The target was the aspartate/glutamate leucyltransferase of a Rickettsiales bacterium, possibly a single domain of it.

Target sequence: MEQLSIKNKQVFKSLPFKCSYISSKKEQRLIVKLDREDKNQLHFNELMKRGFRRNLNHMYFPICSNCNSCMSSRIKIKEFKRSKSQRRNFNSNANLKFIENIEDNKKKRYELFLNYSHSRHSNSQMRLMTFEEFNNFLYKSPVKNKVFDLIDDENNILGVMLLDCLDNGLSAVYSFYNPCFLHKGLGTLMILKAVEITKELELDYLYLGYWISESKKMSYKAAFNNLEIFYDSSWQLLKT

Starting nanobody, numbered sequentially along the chain: EVQLVESGGGLVQAGGSLRLSCVASGIDISDSMLAWYRQPPGNERDWVATIYKSRTLYADSVKGRFTVSRDNAKNTLYLQMNSLEPEDTATYYCWDNGIQIWGQGTLVTVSS

Structure prediction before any mutation:
Amino acid sequence: MEQLSIKNKQVFKSLPFKCSYISSKKEQRLIVKLDREDKNQLHFNELMKRGFRRNLNHMYFPICSNCNSCMSSRIKIKEFKRSKSQRRNFNSNANLKFIENIEDNKKKRYELFLNYSHSRHSNSQMRLMTFEEFNNFLYKSPVKNKVFDLIDDENNILGVMLLDCLDNGLSAVYSFYNPCFLHKGLGTLMILKAVEITKELELDYLYLGYWISESKKMSYKAAFNNLEIFYDSSWQLLKT
Amino acid sequence: EVQLVESGGGLVQAGGSLRLSCVASGIDISDSMLAWYRQPPGNERDWVATIYKSRTLYADSVKGRFTVSRDNAKNTLYLQMNSLEPEDTATYYCWDNGIQIWGQGTLVTVSS
């Protein structure tokens, strides 16, 4: 924080509210607005390394006075090894390609996003987005990002992942996939593909968002080895 | 400080109506995608309604009975709930998608 030129008017703190993942706990959020075009990428790089996450033009960090279980997570790439089930997932889907920035796919991505949002109770409200609003959400960002399509042999899009670019890594900001293929583990597959992209770019980390030890909804991230969590102001290897 | 504060909950008979309010402080909601969620006793939070600009979207269970609206000048989100049923009993929460914060909730109890 001493290295950052962040003005006080960019920083906000929420009042306590009930945690969505752990019903007996409350959380607060520290929120940083990314509204300085000349500084946004620098602020993003430093805040991500301090456990913040991005949504649109804001970054947030959970502050839990009664809870230390909601923590930012990242995979350390150099020592990463797929588990037996992850290898099976990756190999059984070997025909699927993970390709950056196919311009002609914008409408197909939007149609997939709508189908995903309709099928997911937790994402149902996102069906309200127009094509233009979706394009702004996915492609127009205060920081450098990349969009990857998961594509089969017939050029059908089965999944999409938005990755933000840091100086030391990539961040999996948002992903969605064809709900008819739930049994193929496409969410996990896209994370595994993103690990390979991060390796190819010679970057150190793939940031995954929040890990919550008491929540089965979010605990799946512990299935990745070399997972680090941001706890007590530092990144620490998560023991499994 | 940034906050969302719900009000207007209470006890109501089946078939009755309530209007919930969510007042935002420390942020301007005019550019936000805003939503109402509800958490029935012993259950997870369920999406109810969303408003973005002039567009609205509703969960199937509340279509035709609930209306979401906002007053940008008052920085306030509303939920008008008509033809209430016992199944509508829940704590109702306001959500700002842009900064991803919740309100504290307001309890609605619908008696048969």

All structures and binding effects described here were inferred by computation, and none was measured.

## Mutant 1: positions 52 and 55

What happened to predicted binding with p.Tyr52Ala and p.Arg55Asn was that it fell steeply. In the template, initially the starting nanobody, both CDR2 residues lay against the target's Leu128, with Tyr52 also touching Glu133 and Arg55 forming a salt bridge to it. The mutant had no reliable pose. Removing a ring and a positive charge together probably left this patch poorly covered.

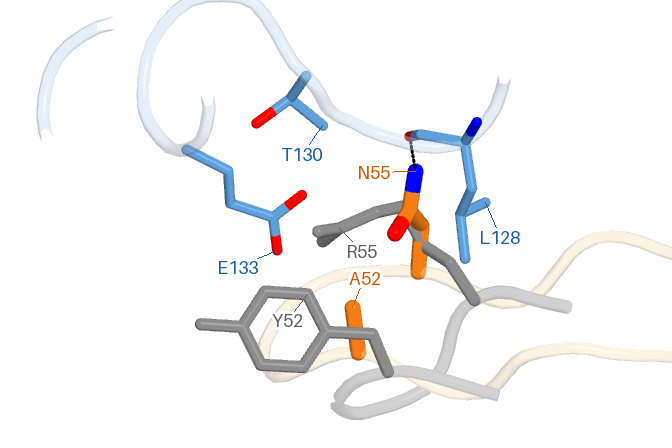
Binder edits p.Tyr52Ala and p.Arg55Asn near target Leu128, Thr130 and Glu133, with old side chains gray, new ones orange and target residues blue. Throughout, dashed lines are the polar contacts of just the one model drawn; the text follows the consensus of the predictions, so the two can differ.

## Mutant 2: positions 52 and 100

The thing to know about p.Tyr52Lys with p.Gln100Tyr is that the pair left the modelled interaction much as it was. Lys52 kept contact with the target's Glu133 but not Leu128, and neighbouring Lys53 lost its salt bridge. In CDR3, Tyr100 retained the backbone hydrogen bond to target Arg29, added a bond to Asn55 and reached Tyr60. Gains and losses may have cancelled, and the template stayed.

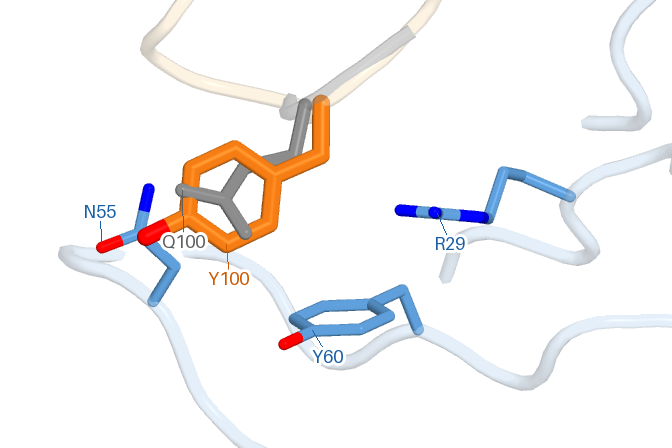
p.Gln100Tyr beside target Arg29, Asn55 and Tyr60.

## Mutant 3: position 101

Computed for p.Ile101Gly: much weaker binding. Ile101 of CDR3 had rested against the target's Phe17, and without it no dependable pose emerged. Glycine offers no side chain to an aromatic ring and loosens the backbone, either of which could explain the loss.

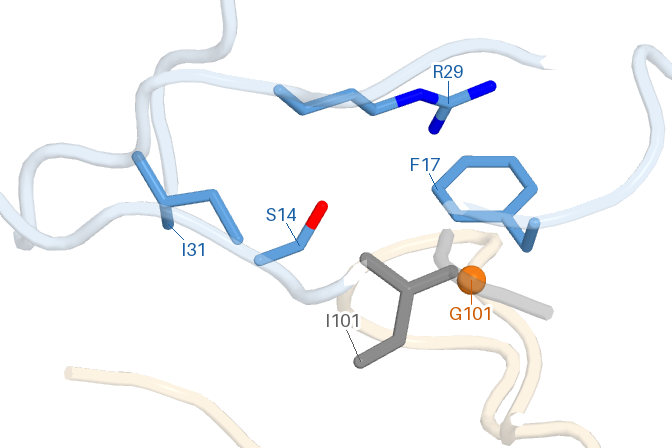
p.Ile101Gly with target Ser14, Phe17, Arg29 and Ile31.

## Mutant 4: positions 57 and 97

As a result of p.Leu57Pro and p.Asn97Ser, predicted affinity decreased. Leu57 of CDR2 had covered the target's Arg127 and Leu128, while Asn97 of CDR3 bonded through its backbone to Asn55. The mutant could not be placed with confidence. Proline may have distorted the CDR2 strand, but the two edits were not separated.

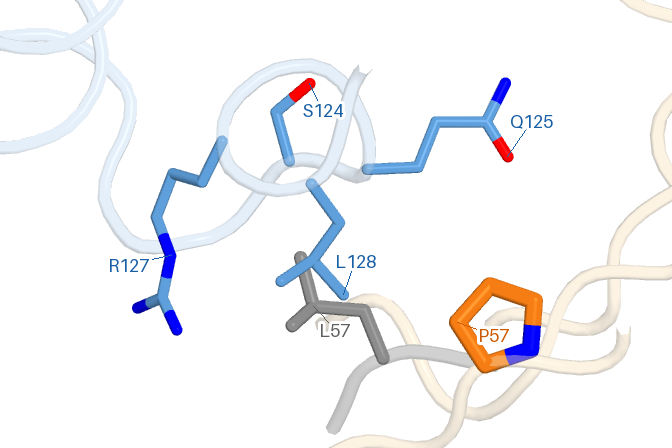
p.Leu57Pro near target Ser124, Gln125, Arg127 and Leu128.

## Mutant 5: position 97

With p.Asn97Lys, predicted binding stayed put. Lysine preserved the backbone hydrogen bond to the target's Asn55, as a different side chain readily can, and also touched Met126. That extra contact brought no evident benefit, so Asn97 remained.

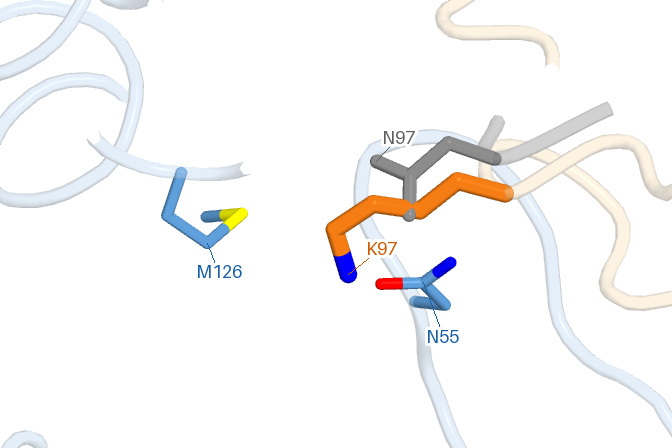
p.Asn97Lys with target Asn55 and Met126.

## Mutant 6: positions 57 and 99

The pair p.Leu57Arg and p.Ile99Leu left the computed interaction essentially alone. Arg57 gave up the target's Arg127, but bonded to the Leu128 backbone and formed a salt bridge with Glu133. Binder Lys53 lost its own bridge, suggesting that one cation had merely replaced another. Leu99 in CDR3 met target Ile31 and His58 just as isoleucine had. Neither edit was kept.

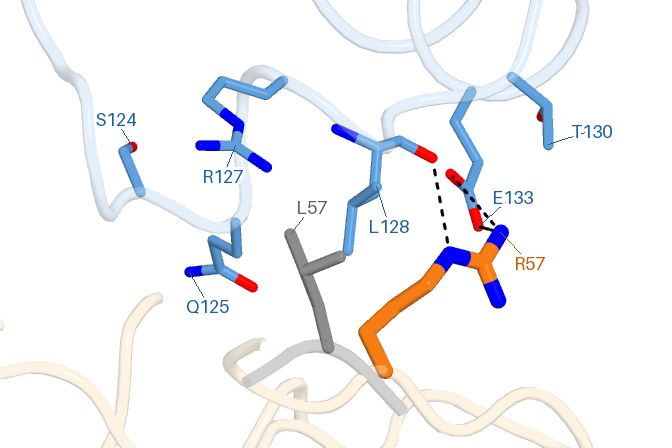
p.Leu57Arg with target Arg127, Leu128 and Glu133.

## Mutant 7: positions 52 and 98

Computed for p.Tyr52Leu with p.Gly98Ala: much tighter binding, and this mutant became the template. Leu52 only grazed the target's Glu133, and Ala98 in CDR3 kept glycine's backbone bond to Asn55. The binder's framework residues Asp46 and Trp47 gained hydrogen bonds to target Asn123, while CDR2 lost several contacts, including the Lys53 salt bridge. These shifts hardly explained so large a gain. Alanine may have steadied the loop, though neither edit was tested alone.

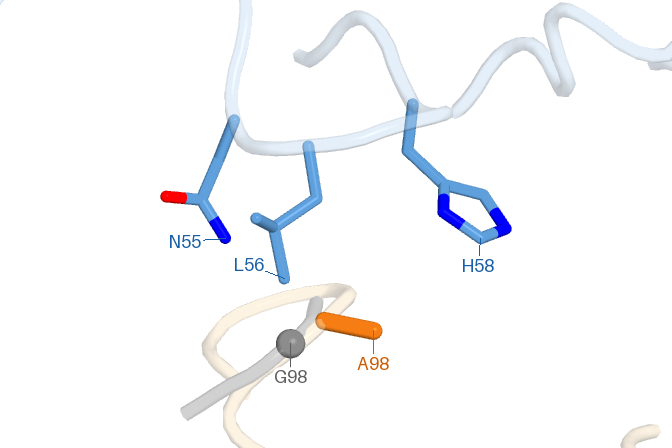
p.Gly98Ala beside target Asn55, Leu56 and His58.

## Mutant 8: position 33

After p.Met33Asn, predicted affinity held. Met33 of CDR1 had leaned on the target's Gln125, whereas the shorter asparagine found no lasting partner. Binder Trp47 also lost a hydrogen bond to Gln125, and Arg45 came near the like charge of target Lys18. The methionine contact seemed dispensable in this template, but the edit was not adopted.

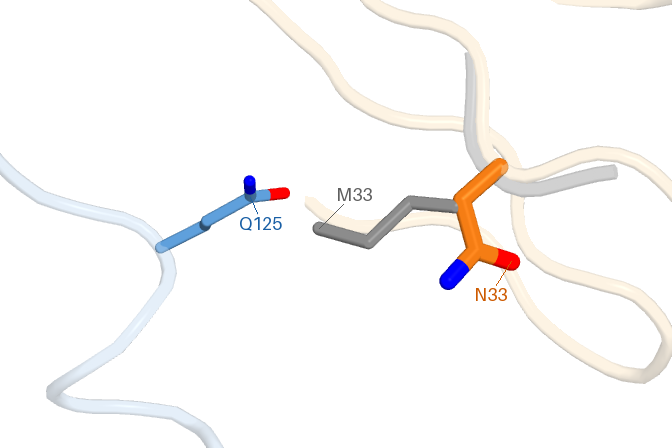
p.Met33Asn near target Gln125.

## Mutant 9: positions 55 and 101

What happened to modelled binding with p.Arg55Gln and p.Ile101Val was that it dropped sharply, leaving no trustworthy pose. Arg55 had bonded to the target's Leu128 backbone and paired with Glu133, and Ile101 had contacted Phe17. Glutamine cannot form a salt bridge and valine has less reach, so either could have been responsible.

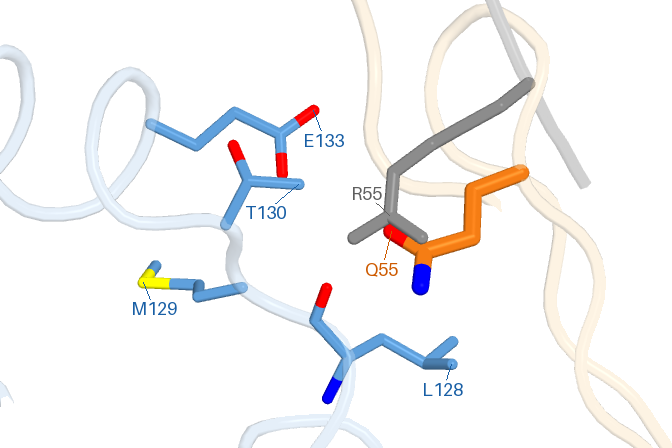
p.Arg55Gln with target Leu128, Met129, Thr130 and Glu133.

## Mutant 10: positions 99 and 100

The thing to know about p.Ile99Asn with p.Gln100Met is that they greatly weakened the predicted interaction. Ile99 had sat against the target's Ile31 and His58, and Gln100 against Asn55, with its backbone bonded to Arg29. No convincing pose remained. Since mutants carrying Leu99 or Tyr100 had held up, a polar asparagine against Ile31 was the likelier culprit, though this was not isolated.

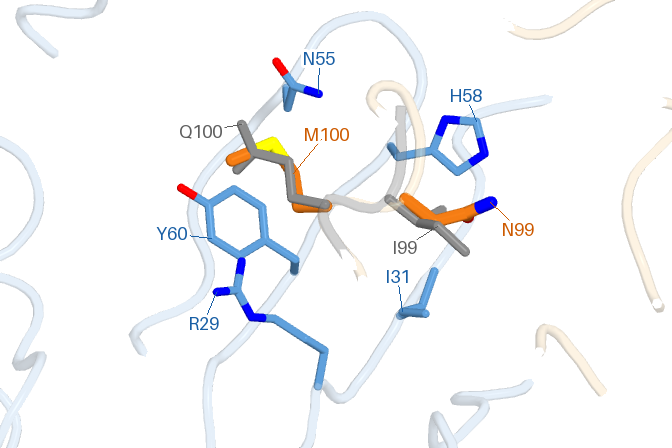
p.Ile99Asn and p.Gln100Met with target Arg29, Ile31, Asn55, His58 and Tyr60.

## Mutant 11: position 50

Computed for p.Thr50Pro: tighter binding, so the edit joined the template. Thr50, at the start of CDR2, had only brushed the target's Gln125, whereas proline nestled against both Ser124 and Gln125. The binder's Leu34 backbone gained a hydrogen bond to Gln125, Val2 reached Ser14, and Asp46 bonded to His121 as the Asn123 contacts disappeared. The compact, rigid ring probably let this target helix seat more closely.

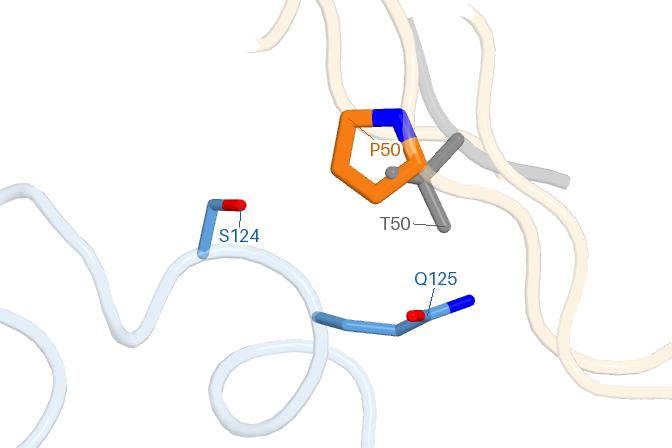
p.Thr50Pro with target Ser124 and Gln125, the template overlaid on the mutant's pose.

## Mutant 12: position 51

As a result of p.Ile51Val, predicted affinity decreased greatly. The Ile51 backbone in CDR2 had hydrogen-bonded to the target's Gln125, but Val51 made no stable contact. Binder Met33 and Leu34 also let go of Gln125, which now lay against Trp47, and a new salt bridge from binder Asp31 to target Lys33 did not compensate. Valine has the same backbone, so the missing methylene presumably acted indirectly, through the nanobody's own packing.

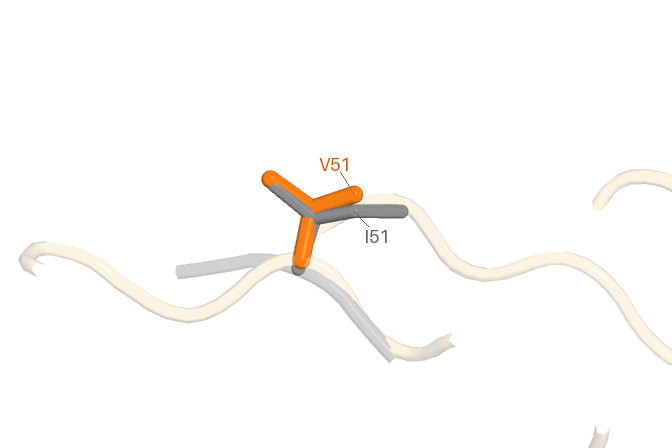
p.Ile51Val, with the template overlaid on the mutant's pose and no target residue close enough to draw.

## Mutant 13: positions 51 and 53

With p.Ile51Val and p.Lys53His, predicted binding went far down. In the template, Ile51 bonded to the target's Gln125 and Lys53 again paired with Glu133, but the mutant gave no credible pose. Mostly neutral histidine would be a poor partner for glutamate, yet the valine alone had already caused a large loss.

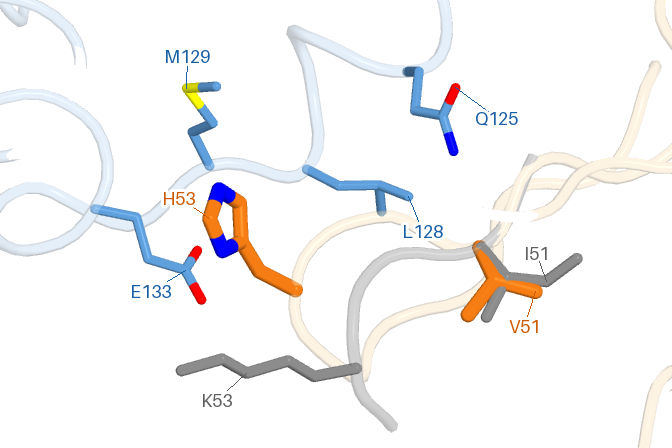
p.Ile51Val and p.Lys53His with target Gln125, Leu128, Met129 and Glu133, the mutant overlaid on the template's pose.

## Mutant 14: positions 51 and 98

Combining p.Ile51Val with p.Ala98Leu severely weakened the modelled interaction. Leu98 kept the backbone bond to the target's Asn55 and added contacts with Leu56 and His58, so there was apparently room for it. However, binder residues 33, 34 and 51 lost Gln125, just as with valine alone, which left the leucine's own worth unclear.

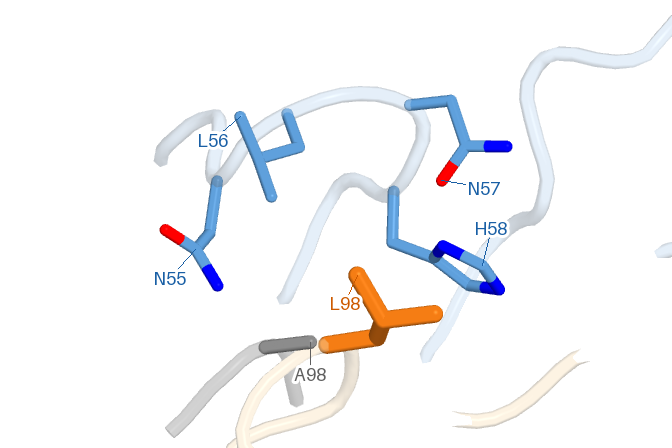
p.Ala98Leu with target Asn55, Leu56, Asn57 and His58.

## Mutant 15: positions 50 and 97

Computed for p.Pro50Leu with p.Asn97Thr: far weaker binding. Thr97 preserved the backbone bond to the target's Asn55. Leu50 touched Gln125 but no longer Ser124, and binder Met33 and Leu34 again lost Gln125. The bulkier leucine may have displaced the helix, although a contribution from threonine could not be excluded.

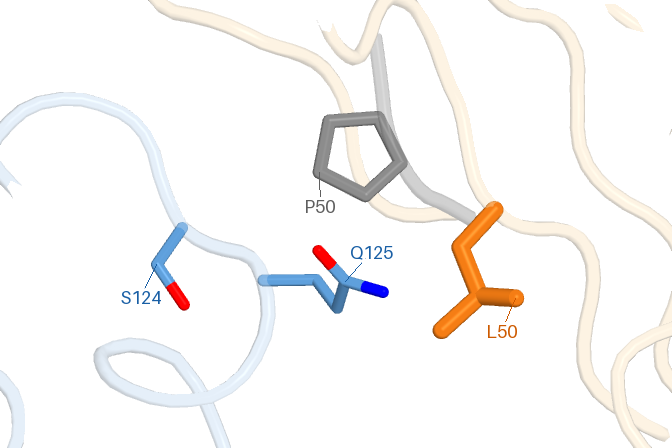
p.Pro50Leu beside target Ser124 and Gln125.

## Mutant 16: positions 52 and 57

As a result of p.Leu52Pro and p.Leu57Ile, expected affinity fell heavily, and the pose became uncertain. In this template, Leu52 covered the target's Leu128, Met129 and Glu133, and Leu57 covered Ser124, Arg127 and Leu128. Proline constrains the backbone and isoleucine branches close to it, so either might have spoiled the fit around Leu128.

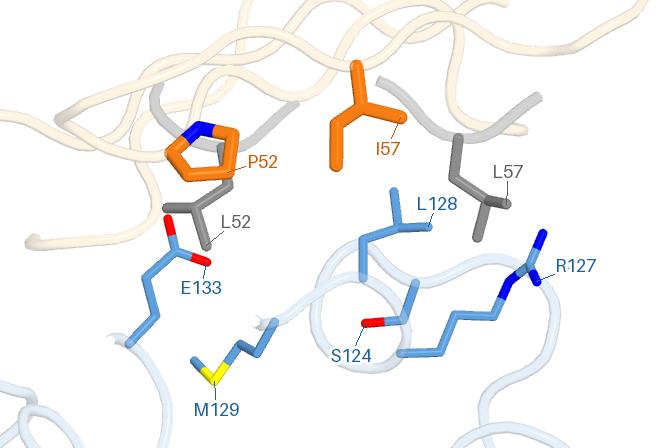
p.Leu52Pro and p.Leu57Ile with target Ser124, Arg127, Leu128, Met129 and Glu133.

## What the predictions favored

The best design carried p.Thr50Pro, p.Tyr52Leu and p.Gly98Ala. It had a confidently modelled interface and was predicted to bind far better than the starting nanobody.

Its sequence: EVQLVESGGGLVQAGGSLRLSCVASGIDISDSMLAWYRQPPGNERDWVAPILKSRTLYADSVKGRFTVSRDNAKNTLYLQMNSLEPEDTATYYCWDNAIQIWGQGTLVTVSS

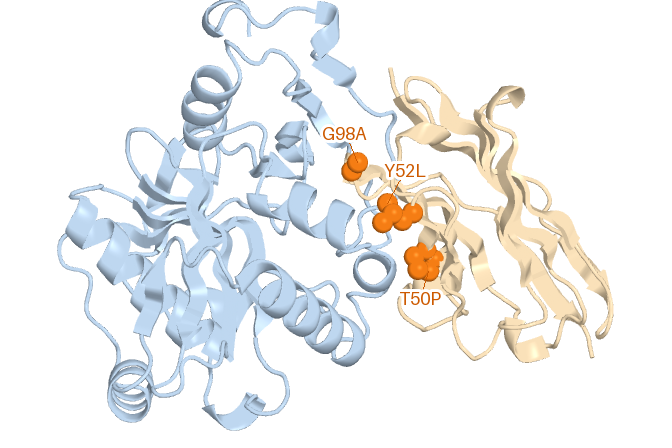
The final complex, with the target pale blue, the binder pale orange and side chains differing from the start as orange spheres.

Along the target's stretch from His121 to Glu133, the predictions favored a compact proline at binder position 50 and isoleucine at 51, with the backbones of residues 34 and 51 bonded to Gln125. Leucines at 52 and 57 flanked Leu128, Arg55 and Lys53 supplied positive charge for Glu133, and framework Asp46 and Trp47 held His121.

In CDR3, they favored aliphatic side chains at 99 and 101, against the target's Ile31 and Phe17, and alanine at 98, though its gain was shared with Leu52. Positions 97, 98 and 100 bonded through their backbones to target Asn55 or Arg29 and accepted some variety. The unedited Val2 and Trp102 secured the target's segment from Phe12 to Ser20.

The clearest things to avoid were shortening Ile51 and removing the Ile101 side chain. On the weaker evidence of paired edits, the predictions also disfavored a neutral residue at 55, a polar one at 99, leucine at 50, and proline at 52 or 57.